# Antibody mutations against anti-sigma F factor antagonist

Target, anti-sigma F factor antagonist from unclassified Eubacteriales: MKLVYKCIGKNMVVKFIGEIDHHQSKTVREEIDSVIYNDNIKNIIFDFSNVDFMDSSGIGMILGRYKKVEDKDGKIFLVNVRGNLDDIFKISGLYSVAQKYNTVSEALEVV

Starting antibody Fv, numbered sequentially along each chain: VH: EVQLVESGGGLVKPGGSLKLSCAASGFTFSSYEMSWVRQTPEKRLEWVAMIRYNGSRKYYPDSVKGRFTISRDNAKNTLYLQMSSLRSEDTAMYYCARILLSGGFDYWGQGTLVTVSA VL: DIQMTQSPASQSASLGESVTITCLASQTVDIDVAWYQQKPGKSPQLLIYADDILKDGVPSRFSGSGSGTKFSFKISSLQAEDFVSYYCQQYSDIPWTFGGGTKLEIK

Structure prediction before any mutation:
């Protein structure tokens, strides 16, 4: 699994290549949190174009990041969510705290 | 209604083997990570194993790694724990538990007792 | 491995009082903490996950708070059925680990 990101103003676009599992979630959280702090990030756009599955460690990582940005009225966006991953996000209740969009560009339009 | 029913516990001598089963109903079993959690006679709770919804990854603490194998049969809605090289410290009530995708074990079975003694 | 140090091990209290149980994690666990209730002879039941989110159907007198390494679980206005055992659990890093438990007894 690789994490690739780009900052556009106060927005962090995070792309995952591969799966997040229980062995990797701590490293992913620490990397994202460092960028949030150092670049004063308000909104996070998670791009799942290369992700087909996520377990509870990945869901917990997203929920934790929601709590971190919520205090400054920041938002979490979930883009390029396909097939089985969309079902996982529905069952987990993640869509109650994060907004689904088709593309990164669409998410950036509403921030 | 979500139900988890464990079976297969019993008395076994040190070094022995035992296979536990957990029958699941009332939810889409193949959509959930599942776990085994045990409670010792001293009432300590210990995570024992967990398995991805499709079985692609399995996770264990060092205390049971190499001795226990978690598995699942999604066609039969059944979770398994194969235990081998059993030790007295493996004596516990073994629970089947469903992993909530948002975190925690949201449903537990009633447990099946495993006693390891000479 | 992350150790969860739960205190107190036992607590006496009267009906209508409030109690607070704490768990200290040996390393940060972010918000990945759950709290369980266990009645005698029964399996544990999830009350709270993600630090402060109540599972559906759990009474509002139960609450959680904390982040990082220190977590608190509070029961307000104790009722007779609340005098049972409670456990915290971290699910931030494997192996997943539980606190040692707190037995709540009626005075």
């Amino acid at each position: 699994m690789k994490l690739v990101y780009k900052c556009i103003g106060k927005n962090m676009v995070v792309k995952f290549i591969g799966e997040i599992d229980h062995h990797q979630s701590k490293t992913v959280r620490e990397e994202i949190d460092s960028v949030i702090y150092n670049d004063n990030i308000k909104n996070i756009i998670f791009d799942f174009s290369n992700v087909d599955f996520m377990d509870s460690s990945g869901i917990g990582m997203i929920l934790g990041r929601y709590k971190k940005v919520e205090d400054k009225d920041g938002k979490i966006f979930l883009v390029n969510v396909r097939g089985n991953l969309d079902d996982i996000f529905k069952i987990s209740g993640l869509y109650s705290v994060a907004q689904k969009y088709n593309t990164v560009s669409e998410a950036l339009e509403v921030v | 209604e979500v139900q988890l029913v464990e079976s297969g516990g019993g008395l076994v001598k040190p070094g022995g083997s035992l296979k536990l089963s957990c029958a699941a109903s009332g939810f889409t079993f193949s959509s959930y990570e599942m776990s085994w959690v045990r409670q010792t006679p001293e009432k300590r709770l210990e995570w024992v194993a967990m398995i991805r919804y499709n079985g692609s990854r399995k996770y264990y603490p060092d205390s049971v790694k190499g001795r226990f194998t978690i598995s699942r049969d999604n066609a039969k809605n059944t979770l398994y724990l194969q235990m081998s090289s059993l030790r007295s410290e493996d004596t516990a009530m073994y629970y089947c538990a469903r992993i909530l995708l948002s975190g925690g074990f949201d449903y537990w079975g009633q447990g099946t007792l495993v006693t390891v003694s000479a | 491995d992350i150790q969860m140090t739960q205190s107190p091990a036992s607590q006496s209290a009267s009906l209508g009082e409030s109690v607070t149980i704490t768990c200290l994690a040996s390393q940060t666990v972010d918000i990945d903490v759950a709290w369980y209730q266990q009645k005698p002879g029964k399996s544990p039941q999830l009350l709270i996950y993600a630090d402060d989110i109540l599972k559906d159907g759990v009474p509002s007198r139960f609450s959680g708070s904390g982040s990082g390494t220190k977590f608190s679980f509070k029961i307000s206005s104790l009722q007779a059925e609340d005098f049972v055992s409670y456990y915290c659990q971290q699910y931030s890093d494997i192996p997943w680990t539980f606190g040692g438990g707190t037995k709540l007894e009626i005075k």

Every structure and effect described here comes from computational prediction, not measurement.

## The heavy-chain loops

In your view, is the heavy-chain Y53A + Y59R variant a gain or a loss for predicted binding? Seemingly a loss. Heavy-chain A53 gives up the tyrosine's packing on target F53, while R59 trades packing on target H22 and H23 for a salt bridge to D21. The new charge pair apparently cannot replace two aromatic contacts. The starting design remains the parent sequence, the best so far, on which each variant is built.

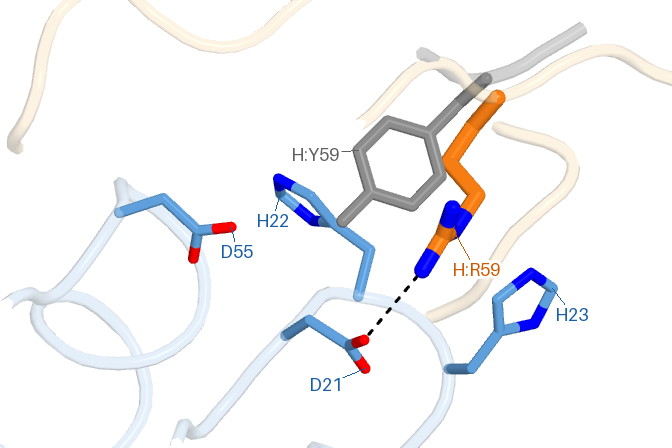
Heavy-chain Y59R near target D21, H22 and H23, with the old side chain gray, the new one orange and target residues blue. The close-ups each come from a single predicted structure, whose polar contacts are dashed; the text goes by what most predictions agree on, which may be fewer bonds.

Is predicted binding preserved, improved, or reduced following heavy-chain Y32L + L101D? Greatly reduced. In the parent sequence, heavy-chain Y32 grazes target I91, and L101 rests against target I91 and S92. The variant cannot be placed reliably, but a charged aspartate would plausibly be unwelcome beside the nonpolar isoleucine.

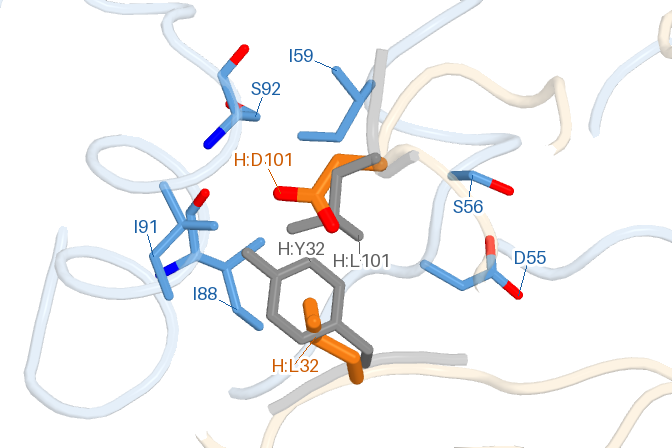
Heavy-chain Y32L + L101D laid onto the parent sequence's pose, near target I88, I91 and S92.

What happens to modelled binding in the heavy-chain Y32W + R52F variant? It likely goes down sharply. Heavy-chain R52 forms salt bridges with target E19 and D55, which phenylalanine cannot do. No dependable pose emerges, so the effect of the bulkier heavy-chain W32 is unclear.

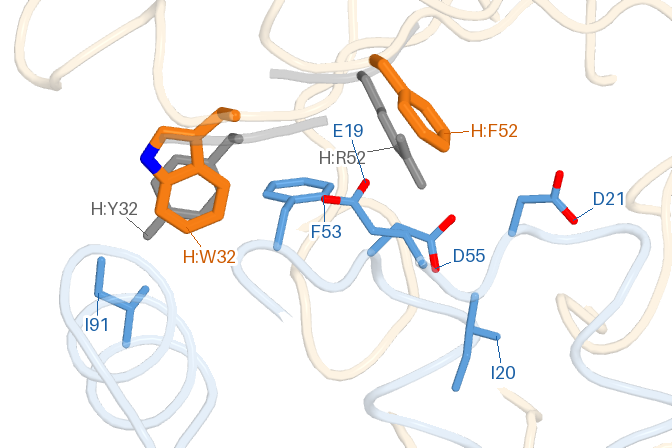
Heavy-chain Y32W + R52F with target E19, F53, D55 and I91.

Is predicted binding lost with heavy-chain Y53R + L101A? No, it's gained. Heavy-chain R53 still lies against target F53, and also reaches I88 and hydrogen-bonds to the M54 backbone. Arginine's long stem and polar tip seem to suit this mixed surface.

Heavy-chain A101 keeps contact with target S92 but leaves I91. Nearby, heavy-chain N54 settles against target F53, although heavy-chain E33 and S102 each lose a hydrogen bond. Neither mutation can be credited alone, and both enter the parent sequence.

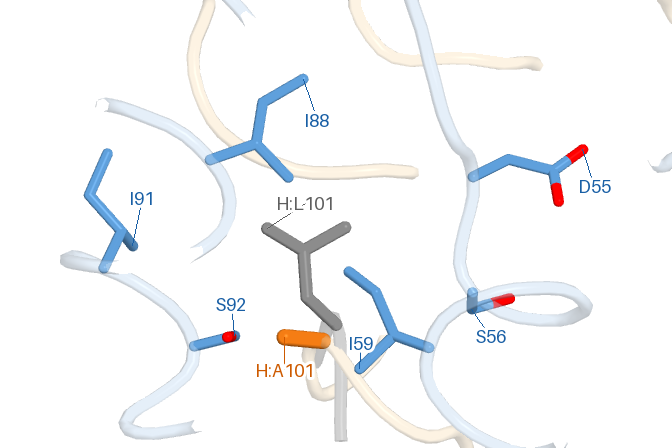
Heavy-chain L101A near target I88, I91 and S92.

## Around target R29 and the histidine pair

Does heavy-chain Y59A + light-chain S92K give better predicted affinity than the parent sequence has? No, far poorer affinity. Alanine removes the ring that lies against target H22 and H23, and lysine puts a positive charge where serine hydrogen-bonds to target R29. Either could hurt, though there is no reliable pose to show how.

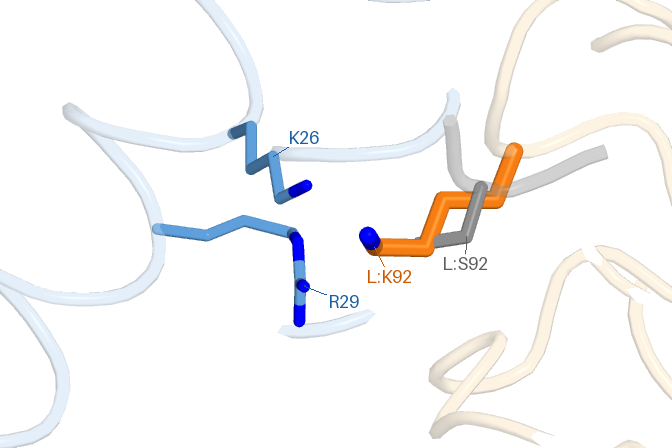
Light-chain S92K with target K26 and R29.

If the parent sequence acquires light-chain D32E + S92G, which direction does computed binding move? Probably nowhere; it stays flat. Light-chain E32 keeps the salt bridge to target R29. Light-chain G92 loses serine's side-chain hydrogen bond to that arginine but retains the backbone one, suggesting that the hydroxyl is dispensable here. The pair is not carried forward.

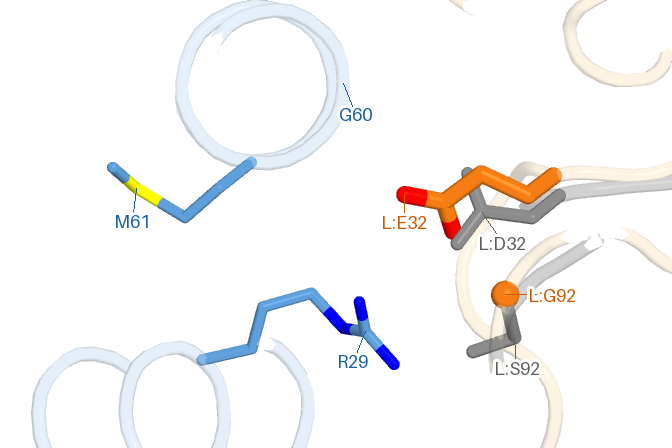
Light-chain D32E + S92G near target R29, G60 and M61.

Would you call heavy-chain S31T + Y59S a gain or a loss for predicted binding? Seemingly a loss. Heavy-chain T31 makes firmer contact with target I91, but S59 leaves target H22 and only brushes H23. An added methyl group probably cannot repay the loss of a ring.

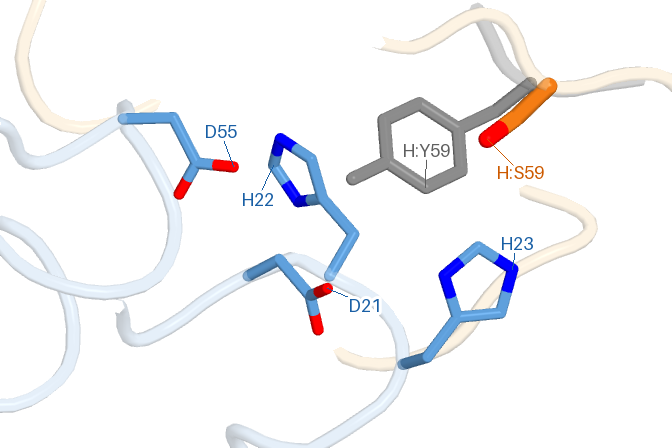
Heavy-chain Y59S near target D21, H22 and H23.

## Around target F53, S56 and H22

Is modelled binding preserved, improved, or reduced following heavy-chain R53Y + L100R? Reduced. The restored tyrosine touches target F53 but loses I88 and the bond to the M54 backbone. Heavy-chain R100, like leucine, only skims target S56. This supports arginine at heavy-chain 53, although the new charge at 100 may carry its own cost.

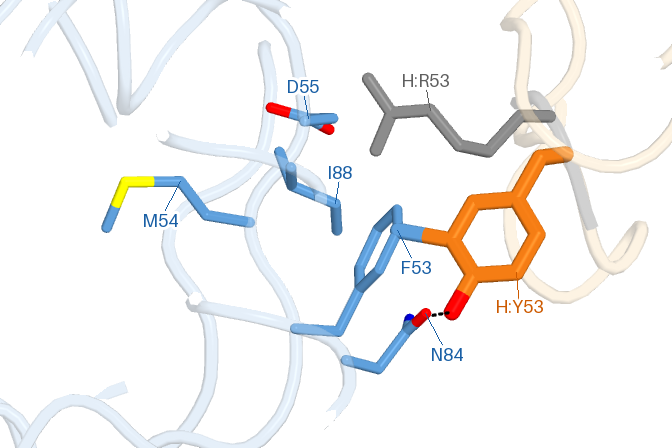
Heavy-chain R53Y near target F53, M54 and I88.

What happens to predicted binding with heavy-chain N54R + light-chain W96Y? It likely goes down a long way. Heavy-chain R54 abandons target F53 and scarcely reaches N84. Light-chain Y96 hydrogen-bonds to target H22 where tryptophan's broad ring pressed against it. Lost packing at both sites is a plausible cause.

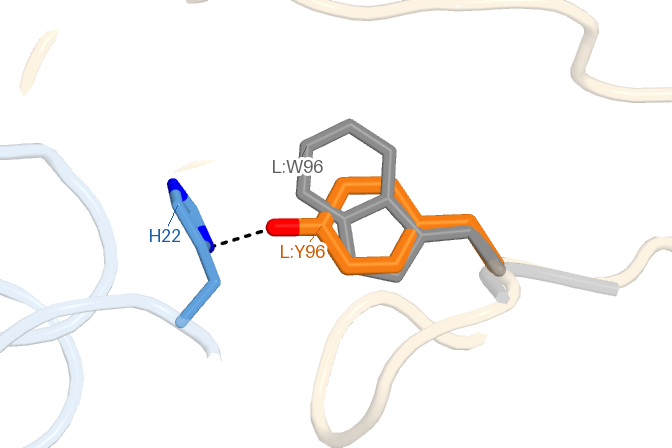
Light-chain W96Y beside target H22.

Is computed binding lost with heavy-chain N54R + Y59N? Yes, it declines steeply. Heavy-chain R54 again leaves target F53, and N59 only grazes target H22 and H23. Arginine may be too long for the first site, and asparagine too small for the second.

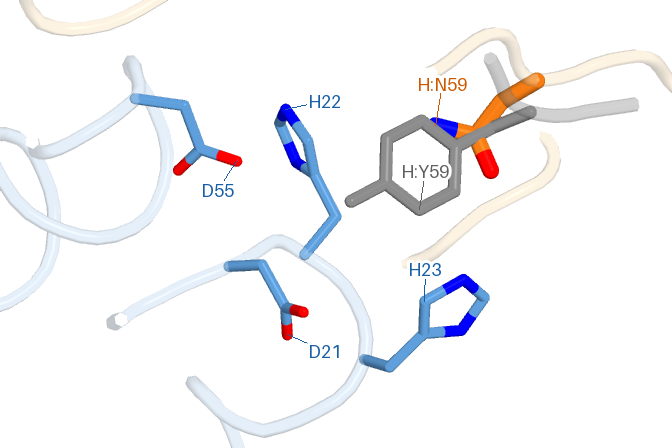
Heavy-chain Y59N near target D21, H22 and H23.

Does heavy-chain Y59F + S102E give better expected affinity than the parent sequence has? No, much poorer affinity. Heavy-chain F59 keeps both target histidine contacts, and E102 presses on target L63 and S92 where serine made only glancing contact. Elsewhere, heavy-chain R57 loses its salt bridge to target E19, and heavy-chain R52 and N54 lose some packing. A charge against leucine may be costly, but the missing tyrosine hydroxyl could matter too.

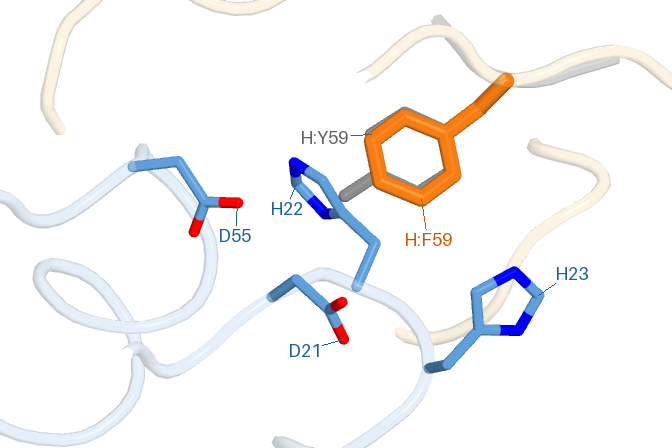
Heavy-chain Y59F near target D21, H22 and H23.

If the parent sequence takes on heavy-chain E33N + light-chain D30N, which way does predicted binding move? Far downward, most likely. In the parent sequence, heavy-chain E33 hydrogen-bonds to target S56, and light-chain D30 pairs with target R29 and R65. The variant has no trustworthy pose, but neutral asparagine cannot form those salt bridges and may fall short of the serine.

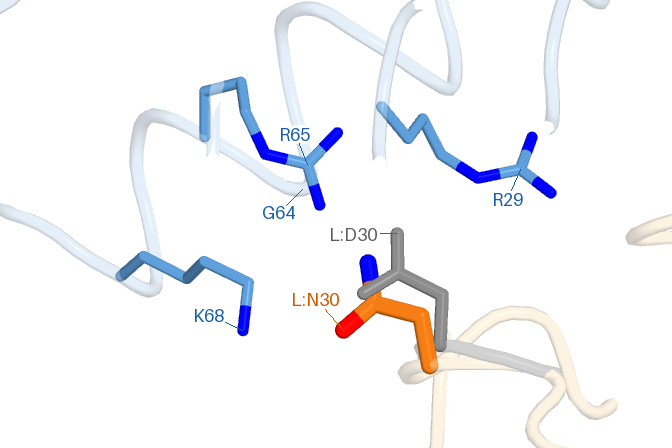
Light-chain D30N laid onto the parent sequence's pose, near target R29 and R65.

Is heavy-chain S102A + light-chain I94Q a gain or a loss for modelled binding, in your view? Seemingly a loss. Heavy-chain A102, like serine, only brushes target I59 and L63. Light-chain Q94 holds target H22 but loses H23, so branched, nonpolar isoleucine may fit the pair better.

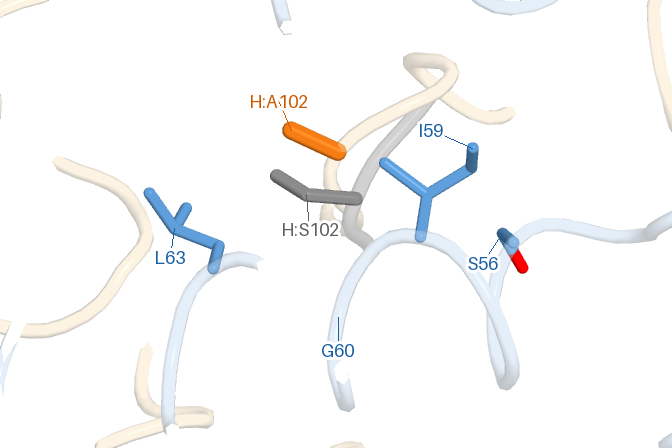
Heavy-chain S102A near target S56, I59, G60 and L63.

## The target's acidic and basic patches

Is predicted binding preserved, improved, or reduced following heavy-chain R52F + light-chain I53L? Greatly reduced. Phenylalanine again removes the charge that pairs with target E19 and D55, and again no reliable pose emerges. The light-chain mutation is conservative and affects a residue that hardly meets target K67, making the lost arginine the likelier cause.

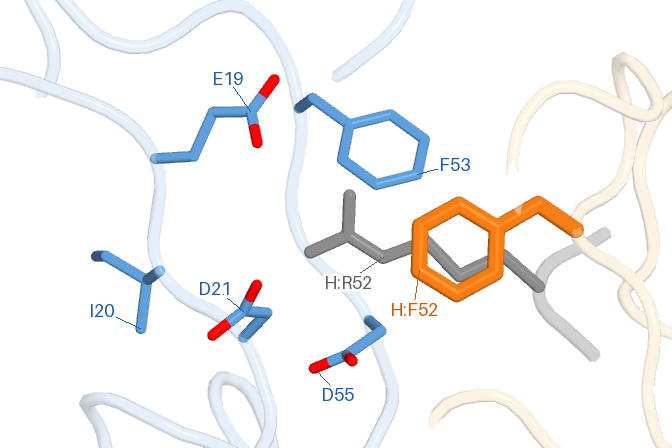
Heavy-chain R52F with target E19, F53 and D55.

What happens to computed binding in the heavy-chain R52D + I99L variant? It likely drops sharply. Heavy-chain L99 gains firmer contact with target S56, and D52 still touches target F53. However, the arginine's salt bridges are gone, and an acid near target E19 and D55 probably repels them.

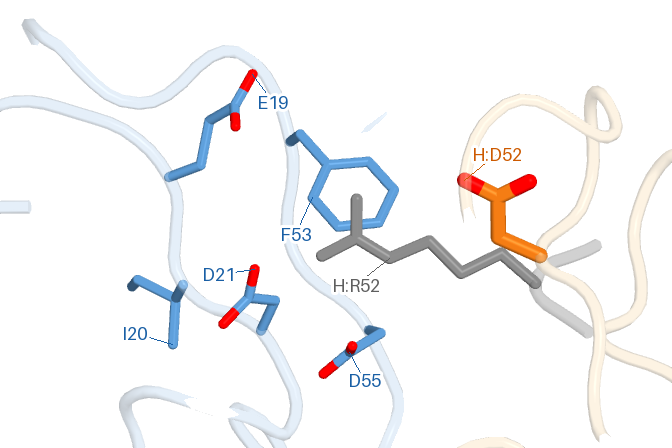
Heavy-chain R52D near target E19, F53 and D55.

Is predicted binding lost with light-chain D52Y + S92K? Yes, it declines severely. Light-chain Y52 merely rests against target K67 where aspartate formed a salt bridge. Light-chain K92 lies against target R29 without serine's hydrogen bonds, and light-chain Q27 loses its bond to target K26. Removing an acid and adding a base seems ill suited to this positive surface.

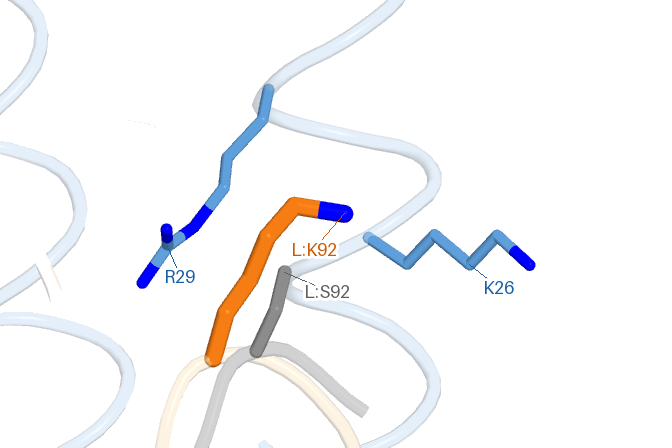
Light-chain S92K near target K26 and R29.

Does heavy-chain R52N + light-chain I94Y give better modelled affinity than the parent sequence has? No, far poorer affinity. Asparagine lacks the charge and reach that engage target E19 and D55, while tyrosine may crowd target H22 and H23. Both explanations are tentative because the variant cannot be positioned with confidence.

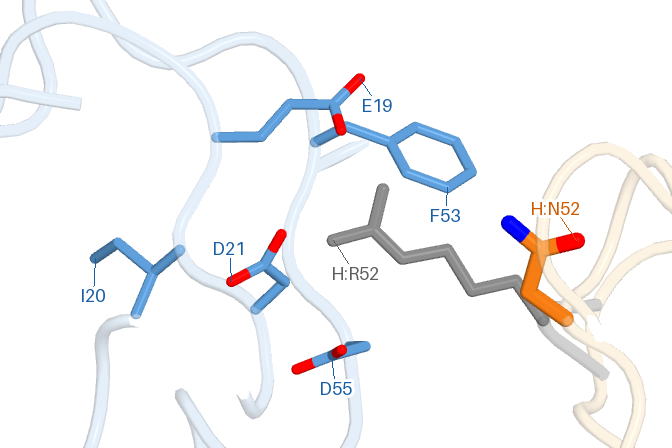
Heavy-chain R52N with target E19, F53 and D55.

If the parent sequence acquires heavy-chain L100A + light-chain D51E, which direction does predicted binding move? Upward, most likely. Light-chain D51 has no steady target contact, whereas E51, one carbon longer, forms a salt bridge with target K67. Heavy-chain A100 only skims target S56, as leucine does.

Heavy-chain R52 also gains a salt bridge, and heavy-chain Y59 a hydrogen bond, to target D21, although the arginine gives up contacts with target I20 and D55. Glutamate's reach is an appealing explanation, but the smaller alanine may help the loops settle. Both mutations are carried forward.

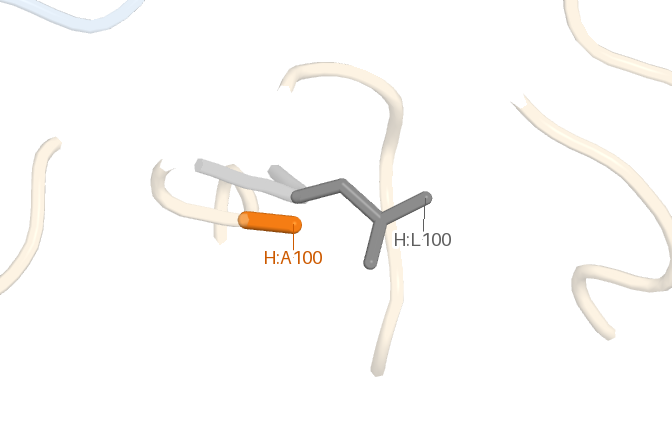
Heavy-chain L100A, with no target residue close enough to be drawn.

## The whole interface

The best design carries heavy-chain Y53R + L100A + L101A and light-chain D51E. It is predicted to bind far better than the starting design, with moderate confidence in the modelled interface.

Its sequence: VH: EVQLVESGGGLVKPGGSLKLSCAASGFTFSSYEMSWVRQTPEKRLEWVAMIRRNGSRKYYPDSVKGRFTISRDNAKNTLYLQMSSLRSEDTAMYYCARIAASGGFDYWGQGTLVTVSA VL: DIQMTQSPASQSASLGESVTITCLASQTVDIDVAWYQQKPGKSPQLLIYAEDILKDGVPSRFSGSGSGTKFSFKISSLQAEDFVSYYCQQYSDIPWTFGGGTKLEIK

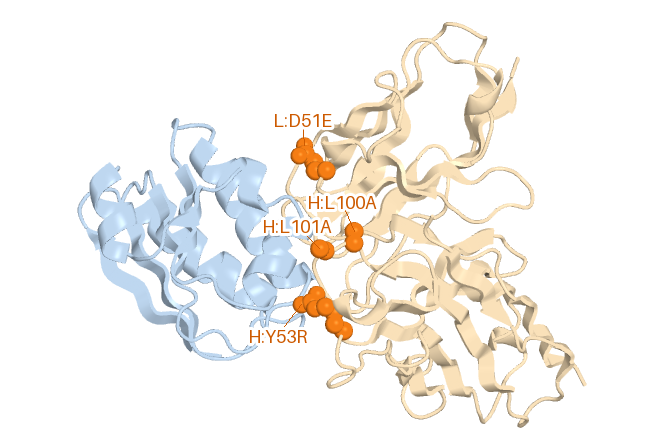
The final complex, with the target pale blue, the binder pale orange and side chains that differ from the start as orange spheres.

Because the mutations come in pairs, preferences at single positions remain inferences. The predictions chiefly favor matching charges: heavy-chain R52 and R57 facing the acidic patch around target E19 and D21, and light-chain acids at 30, 32, 51, 52 and 93 facing target K26, R29, R65 and K67.

They also favor aromatic or nonpolar side chains around target H22 and H23, supplied by heavy-chain M50 and Y59 and light-chain I94 and W96. Heavy-chain E33 hydrogen-bonds to target S56, and heavy-chain R53 reaches target M54 and I88. Alanine appears sufficient at heavy-chain 100 and 101.

The predictions disfavor replacing heavy-chain R52 or Y59, removing the light-chain acids at 30 or 52, placing lysine at light-chain 92 or arginine at heavy-chain 54, and introducing charge at heavy-chain 100 to 102.